A surface built from a helix and an adjoining strand posed a mixed chemical problem: nonpolar side chains lay among acidic and basic ones, beside backbone groups that needed hydrogen-bond partners if they were to be buried. This site belonged to a 2'-5' RNA ligase from the Terrabacteria group, and the binder was a nanobody of 126 residues. Nothing was measured experimentally; all structures and binding effects were computational predictions.

The target sequence was: MHGIVSLLPQPYYKEVESIWNKLEKEIGLTGVRVTPYPHFSWQIAESYDMDKLINVFEDIAVCTKPFEVKTTGIGLFTGKSPVVFIPVVKDVQLLKFHYSIWERLKQVGEDISDYYSPQSWVPHISLAYEDVTKENIGKVLKKLSFMDFSWSFEVDNISFIYEPNGQIGEVKYRIDFKR

The starting nanobody was: QVQLQESGGGLVQAGGSLRLSCAASGSGFGFIYMGWYRQAPGKEREFVAGILRGGTTFYADSVKGRFTISRDNAKNTVYLQMNSLKPEDTAVYYCAVSNEVSLSSIYVDEDDNYYWGQGTQVTVSS

Predicted starting complex, target first:
């Protein structure tokens, strides 16, 4: 599935890459590297009408100034394949921006994931994905639970990750907002 | 691999017109940004005009009202219509394309993110 995302700015882009490297080296986790760009997602869909998507993308970028977000702690999505992540704090500004772009992007996508809808959305930066098991989750949590994930940074871009099923994602488009 | 083919340069008298073209290949979805830059002898390369895939345009103050940028997305081609040419417009004109662009610095040459053409000479005689 493809993603409309914001890529993390430095130094947190490198911080997440460092965490991915530690989890790989010490625990053997590599599932998160299907999308090897530290980010959080606004919308995920099976496909998009690319010409219409680019027009919406451009309009969003020319009308948006960079804005601050904060993170706190770690979180876990439970189920058959748990996800360990850094939650992005859902404040009023983040919620307003997400709501403002959601319907426009939905109009140009097909098979949109409802997990990313404004009503259901838990904004997050993935640390471990797909290969978290009963055998390794304890090691993952011991590694991460005593680290500091209280970050503050600007969201300064909108980007498109092209990720066909069974393939590594690729950043196809990126526009940095006008300051 | 990205390839750029520029055309349309030449010699023209002041007050005349030229139309530059740049055809781009090597991206399946095309490029989000296409632009024109120029470099006169002994000067730094400077921004002339830029256009996003959706049609948003940007112009240097020195060319506003005289130059018009446009693009044909089906052909992955960007055009620069240059009217009311002045001797000060004499330069090598380069096209540039990218799928990564900063709207805060579109007026600045960003070598790491842009693919550049070889340039086409425009000479405006008085």
């Amino acid at each position: 599935m493809h993603g409309i995302v914001s890529l993390l700015p430095q130094p947190y882009y490198k911080e997440v890459e460092s965490i991915w490297n530690k989890l790989e080296k010490e625990i053997g986790l590599t599932g998160v590297r299907v999308t090897p760009y530290p980010h959080f997602s606004w919308q995920i869909a099976e496909s998009y009408d690319m010409d219409k998507l680019i027009n919406v993308f451009e309009d969003i970028a020319v009308c948006t100034k960079p804005f601050e977000v904060k993170t706190t702690g770690i979180g876990l999505f439970t189920g058959k394949s748990p996800v360990v992540f850094i939650p992005v704090v859902k404040d009023v500004q983040l919620l307003k921006f997400h709501y403002s772009i959601w319907e426009r992007l939905k109009q140009v996508g097909e098979d949109i994931s409802d997990y990313y809808s404004p009503q259901s959305w838990v904004p997050h930066i993935s640390l471990a994905y797909e290969d978290v098991t009963k055998e390794n989750i304890g090691k993952v949590l011991k590694k991460l639970s005593f680290m500091d994930f209280s970050w503050s940074f600007e969201v300064d871009n909108i980007s498109f990750i092209y990720e066909p099923n069974g393939q590594i994602g690729e950043v196809k488009y990126r526009i940095d907002f006008k300051r | 691999q990205v390839q750029l083919q520029e055309s349309g340069g030449g010699l023209v008298q002041a007050g005349g017109s030229l139309r530059l073209s740049c055809a781009a290949s090597g991206s399946g979805f095309g490029f989000i940004y296409m632009g024109w830059y120029r470099q006169a002898p002994g000067k730094e390369r400077e921004f002339v005009a830029g256009i996003l895939r959706g049609g948003t345009t940007f112009y240097a103050d020195s060319v506003k009202g005289r130059f018009t940028i446009s693009r044909d997305n089906a052909k992955n081609t960007v055009y620069l219509q240059m009217n009311s040419l002045k001797p000060e417009d004499t330069a090598v004109y380069y096209c540039a394309v990218s799928n990564e662009v900063s709207l805060s610095s579109i007026y600045v040459d960003e070598d790491d993110n842009y693919y550049w053409g070889q340039g086409t000479q425009v000479t405006v005689s008085s």

Numbering ran sequentially along each chain, without an antibody scheme. Initially, the binder's CDR1 lay against target Met50, Ile54, Tyr162, Lys172, Tyr173 and Ile175, while CDR2 faced the helix at Asp51, Ile54 and Glu58. CDR3 paired its backbone with the target's strand at Arg174 and Asp176. In each round, a script mutated the best design so far, here called the working design.

In round 1, the predicted change in binding for Phe29Tyr + Leu52Ile + Gly55Leu was a large decrease. Binder Phe29 had rested against target Met50, Tyr162, Lys172 and Tyr173, and Leu52 against target Glu58, which Gly55 only grazed. The variant could not be placed reliably, so no new contacts were available to explain the loss.

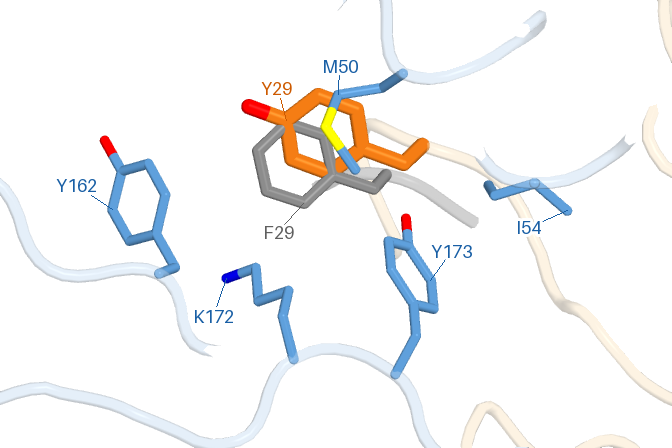
Phe29Tyr beside target Met50, Tyr162, Lys172 and Tyr173, with the old side chain gray, the new one orange and target residues blue, as in all close-ups. In every panel, a dashed line is a polar contact in that particular model; some don't hold up in repeat predictions, and the text doesn't count them.

The Gly54Ser + Glu100Ile variant of round 2 was predicted to bind about as well as the working design, and was not retained. Binder Ser54 kept the backbone hydrogen bond to target Glu58 and added one from its hydroxyl, while Ile100 lay against target Arg174 as the glutamate had. Losses elsewhere may have offset any gain: binder Val101 left target Ile175, and binder Leu103 lost its backbone bond to target Asp176.

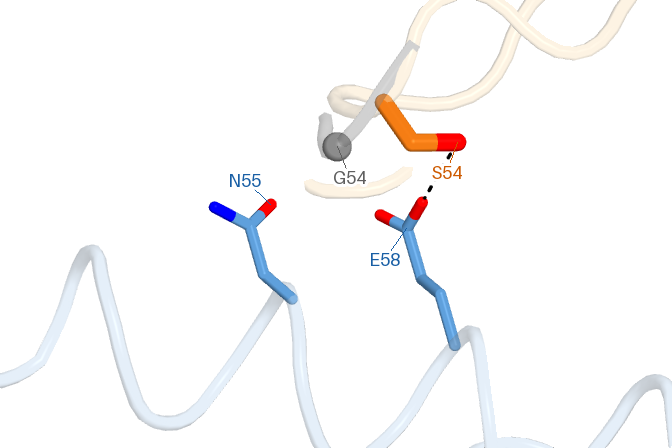
Gly54Ser beside target Asn55 and Glu58.

In round 3, Gly30Leu + Leu52Ile + Leu103Ala made the binder far inferior to the working design in predicted binding. Binder Leu103 had contacted target Ala61, Val62, Ile175 and Lys178, which alanine could hardly span. With three simultaneous mutations and no trustworthy model of the complex, however, the cause remained open.

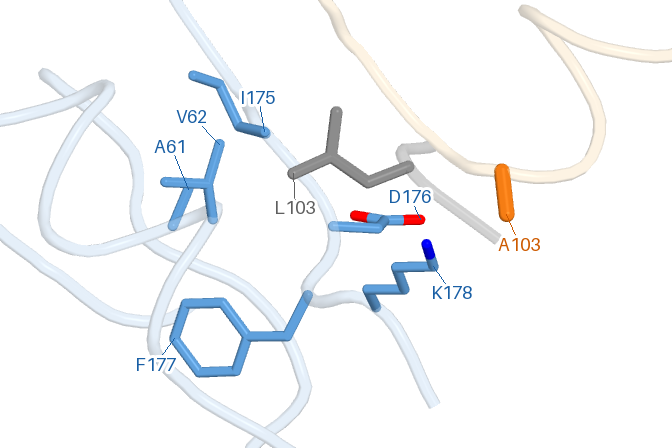
Leu103Ala, with the variant laid onto the earlier design's pose, near target Ala61, Val62, Ile175 and Lys178.

With Arg53Tyr + Gly54Ser, in round 4, the binder ranked above the working design in predicted binding. Tyr53 exchanged a salt bridge with target Asp51 for a hydrogen bond and packing, and stayed against target Ile54. Binder Ser54 again bonded to target Glu58, and Gly30 gained a backbone bond to target Tyr173, although the CDR3 losses of round 2 recurred. A ring may have covered the helix better than arginine, but neither mutation was isolated. Both were carried forward.

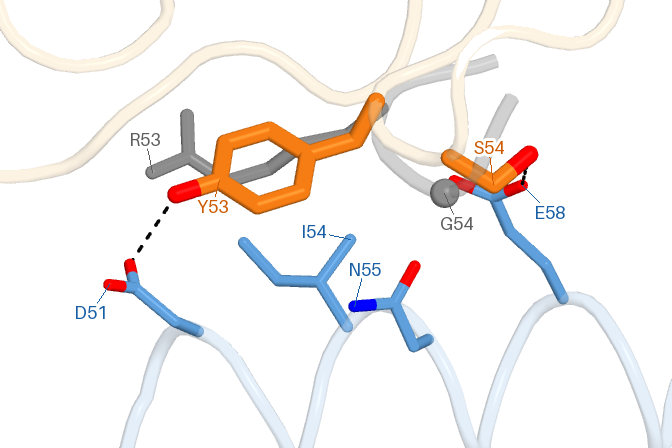
Arg53Tyr + Gly54Ser beside target Asp51, Ile54, Asn55 and Glu58.

For the binder carrying Phe29Leu + Tyr53Trp + Val101Ala, in round 5, the computed association was strongly disfavored relative to the working design. Trp53 lost the hydrogen bond to target Asp51 but gained a backbone bond to Glu58, and binder Leu103 left target Ile175. Leu29 still reached target Met50 and Lys172, and Ala101 preserved the strand pairing, so the contacts did not explain so large a decline.

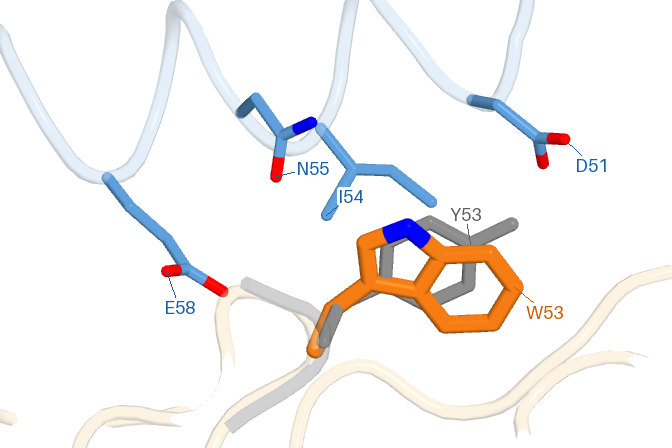
Tyr53Trp beside target Asp51, Ile54, Asn55 and Glu58.

In the Gly30Pro + Tyr53Phe + Ser104Asp variant of round 6, the binder's modelled hold on the target was stronger, and all three mutations were kept. Pro30 added contact with target Ile54 while retaining the backbone bond to Tyr173, and may have stiffened CDR1. Phe53 gave up the hydrogen bond to target Asp51 but remained against the helix, bonding through its backbone to Glu58. Asp104 kept the bond to the backbone of target Arg179 and settled against that residue and Lys178, plausible partners for an acid. The individual contributions could not be separated.

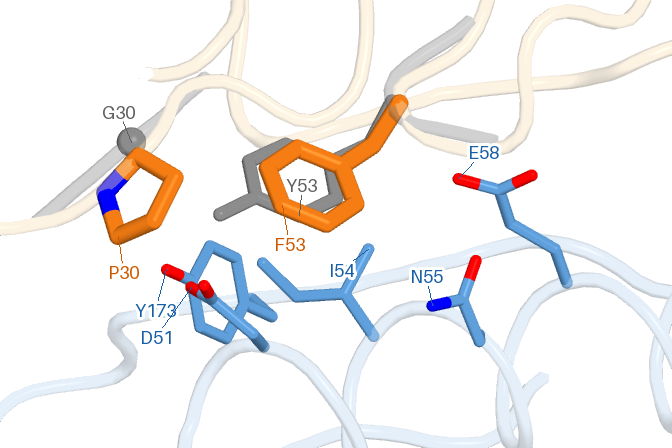
Tyr53Phe + Gly30Pro beside target Asp51, Ile54, Glu58 and Tyr173.

For Glu100Ile alone, in round 7, the predicted change in binding was an increase, and the mutation joined the working design. Both side chains lay against target Arg174, and binder Ile32 gained contact with target Ile54. Isoleucine may have suited the arginine's aliphatic stem or favored an extended backbone. Since it had brought no net gain alongside Gly54Ser in round 2, its benefit apparently depended on the surrounding sequence.

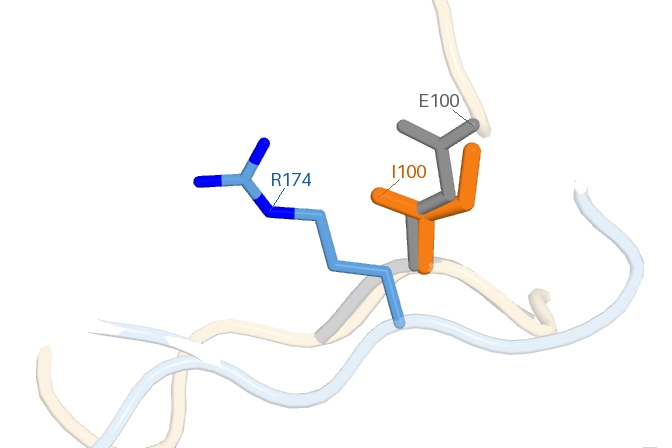
Glu100Ile beside target Arg174.

The Pro30Ala + Leu52Lys variant of round 8 was predicted to bind far worse. Ala30 kept the backbone bond to target Tyr173 but no longer reached Ile54, and binder Asp104 lost its bond to target Arg179. Lys52 lay against target Glu58 without forming a salt bridge, so its charge may have been introduced without compensation.

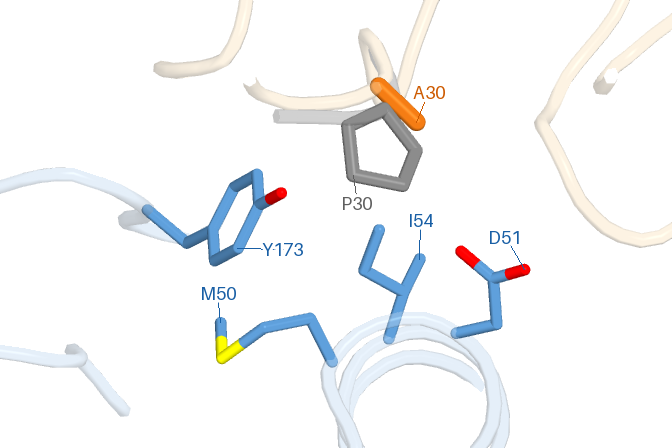
Pro30Ala beside target Met50, Asp51, Ile54 and Tyr173.

In round 9, Phe29Val + Leu52Lys + Phe53Gln left the binder far inferior to the working design in expected binding. Two aromatic rings were removed together, one from the target patch around Met50 and Tyr173, the other from target Asp51, Ile54 and Asn55. Lost nonpolar burial was a plausible cause, but no dependable binding geometry emerged to confirm it.

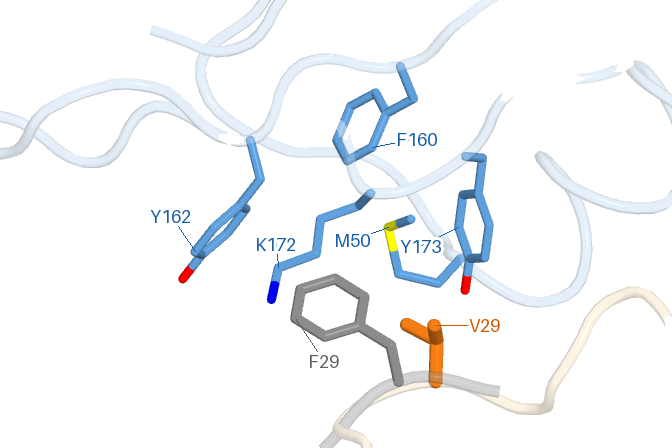
Phe29Val, with the variant laid onto the earlier design's pose, near target Met50, Phe160, Tyr162, Lys172 and Tyr173.

With Pro30Leu + Ile32Val + Asn99Thr, in round 10, the binder ranked far below the working design in predicted binding. Leu30 added packing against target Met50 and Tyr173, and Thr99 a bond to the backbone of target Lys172. However, the shorter Val32 lost target Ile54 and Tyr173, and binder Phe29 lost target Met50, Tyr162 and Tyr173. The new contacts seemed to come at the expense of established CDR1 packing.

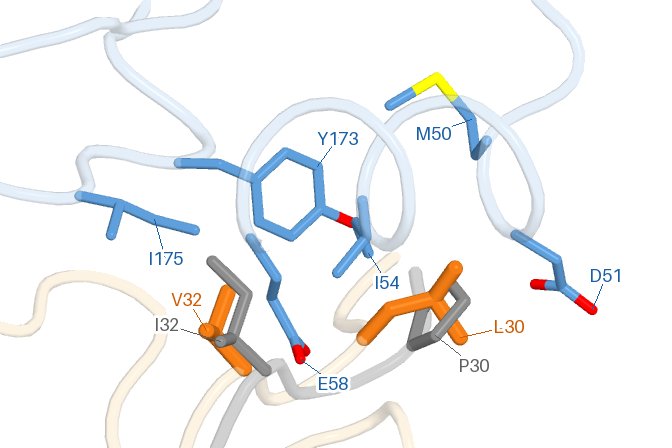
Pro30Leu + Ile32Val beside target Met50, Ile54, Tyr173 and Ile175.

For the binder carrying Leu52Arg + Phe53Met, in round 11, the modelled association was strongly disfavored. Like lysine before it, Arg52 touched target Glu58 without a salt bridge. Met53 kept target Asp51 and Ile54 but lost Asn55 and the backbone bond to Glu58. Binder Val101 and Leu103 regained target Ile175, which was evidently insufficient.

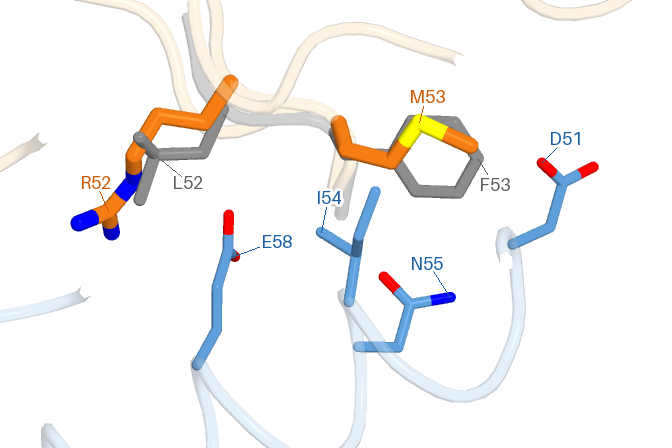
Phe53Met + Leu52Arg beside target Asp51, Ile54, Asn55 and Glu58.

In the Asn99Glu variant of round 12, the binder's predicted hold was much weaker. Glu99 preserved both the contact with target Tyr173 and the backbone pairing with Arg174, so the contacts offered no explanation. One possibility was the cost of shielding a longer, charged side chain from water where a neutral amide had been.

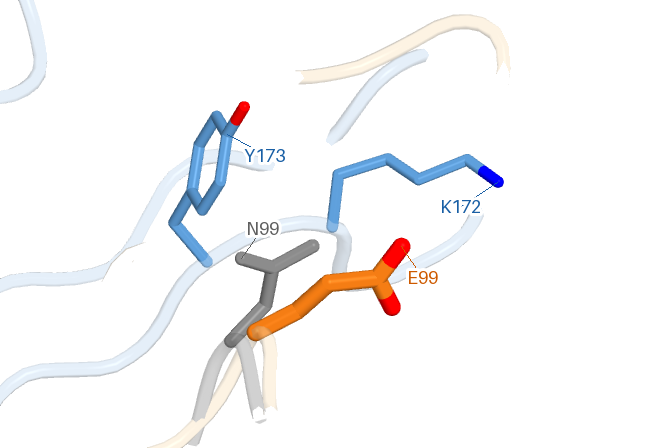
Asn99Glu beside target Lys172 and Tyr173.

In round 13, the computed change in binding for Phe29Pro was a decrease. Proline retained target Lys172 and Tyr173 but no longer reached Met50 or Tyr162. Because this mutation came alone, it gave the clearest suggestion that the phenyl ring's span across the patch mattered, although proline could also have altered the loop.

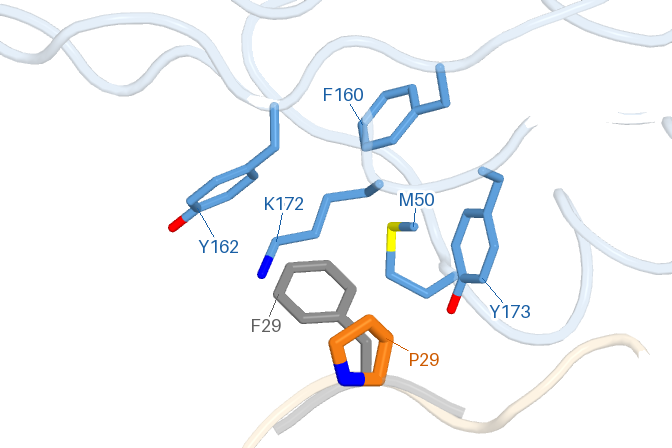
Phe29Pro beside target Met50, Phe160, Tyr162, Lys172 and Tyr173.

The Phe53His + Asp104Glu variant of round 14 was expected to bind about equally well, and the working design stood. His53 kept the packing against target Asp51 and Ile54 and formed hydrogen bonds to Asp51 and Asn55, while Glu104 maintained the bond to the backbone of target Arg179. A ring and an acid were thus conserved, and the added hydrogen bonds may merely have replaced bonds to water.

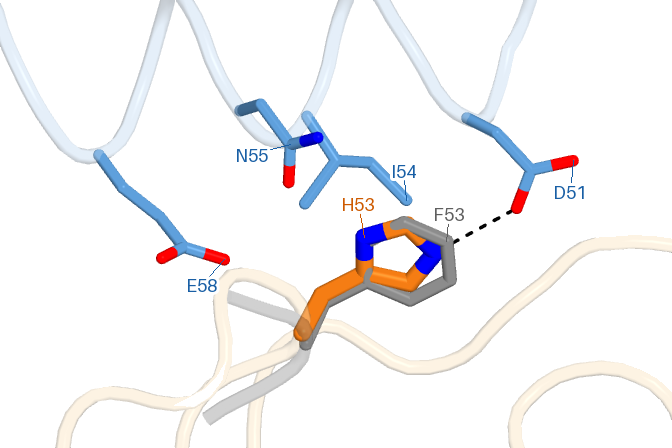
Phe53His beside target Asp51, Ile54, Asn55 and Glu58.

In round 15, Ser54His made the binder inferior to the working design in predicted binding. Histidine kept the backbone bond to target Glu58 and gained contact with Asn55, but the side-chain bond to Glu58 disappeared. A small hydroxyl donor appeared to suit that carboxylate better than a bulky ring.

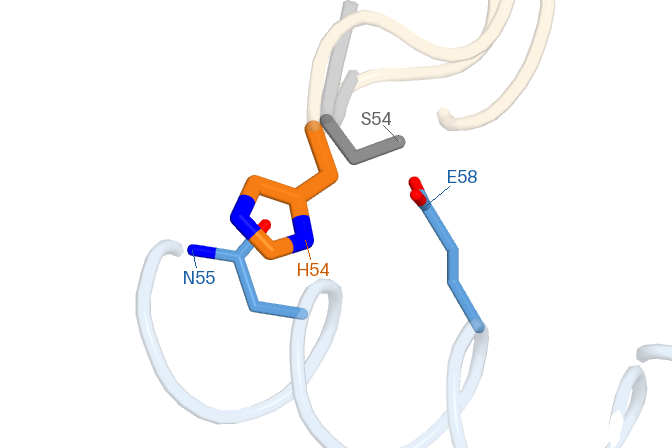
Ser54His beside target Asn55 and Glu58.

With Pro30Ile + Asp104Ser, in round 16, the binder ranked far below the working design in computed binding. Ile30 touched target Ile54 and Tyr173 but lost the backbone bond to the latter, and binder Phe29 withdrew from target Met50, Tyr162 and Lys172. Ser104 still bonded to target Arg179. The pattern recalled round 10 and suggested crowding within CDR1, although removal of the charge could also have contributed.

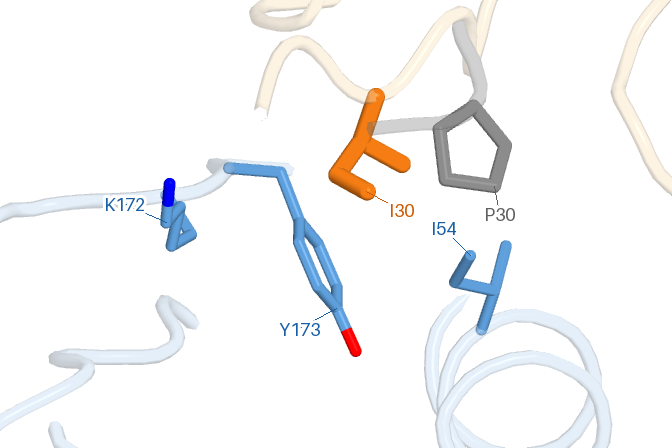
Pro30Ile, with the old binder laid onto the new pose, near target Ile54, Lys172 and Tyr173.

The best design overall was that of round 7, which differed from the start by Gly30Pro + Arg53Phe + Gly54Ser + Glu100Ile + Ser104Asp. It was predicted to bind far better than the starting nanobody, and its interface was modelled with confidence.

Its sequence was: QVQLQESGGGLVQAGGSLRLSCAASGSGFPFIYMGWYRQAPGKEREFVAGILFSGTTFYADSVKGRFTISRDNAKNTVYLQMNSLKPEDTAVYYCAVSNIVSLDSIYVDEDDNYYWGQGTQVTVSS

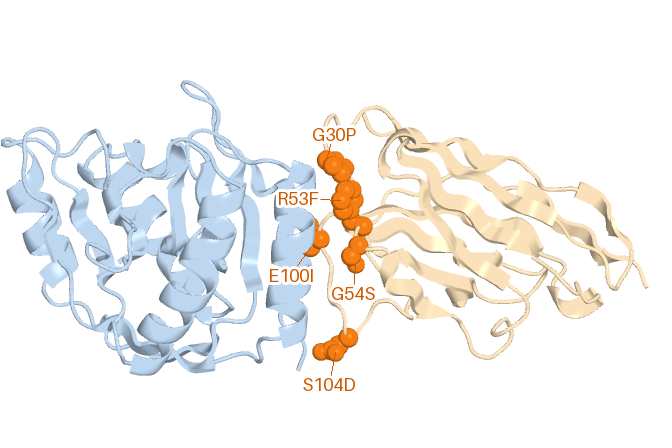
The whole final complex, with the target pale blue, the binder pale orange and the side chains that differ from the start as orange spheres.

Taken together, the predictions favored a binder that combined fitted nonpolar packing with backbone pairing along the target's strand. In CDR1, this meant phenylalanine at 29 across target Met50, Tyr162, Lys172 and Tyr173, with proline at 30 and isoleucine at 32 against target Ile54. In CDR2, it meant an aromatic ring of moderate size at 53 and a small hydrogen-bond donor at 54 for target Glu58. In CDR3, where the backbones of 99 and 101 paired with target Arg174 and Asp176, the favored combination was neutral asparagine at 99, isoleucine at 100, leucine at 103 against target Ala61 and Val62, and an acid at 104 near target Arg179.

The predictions argued most directly against glutamate at binder position 99, proline at 29 and histidine at 54. Replacing binder Pro30 or Leu52, or shortening Ile32 or Leu103, also accompanied large predicted losses, though only in combination with other mutations. Neither extra contacts nor a positive charge placed near target Glu58 was enough in itself to improve predicted binding.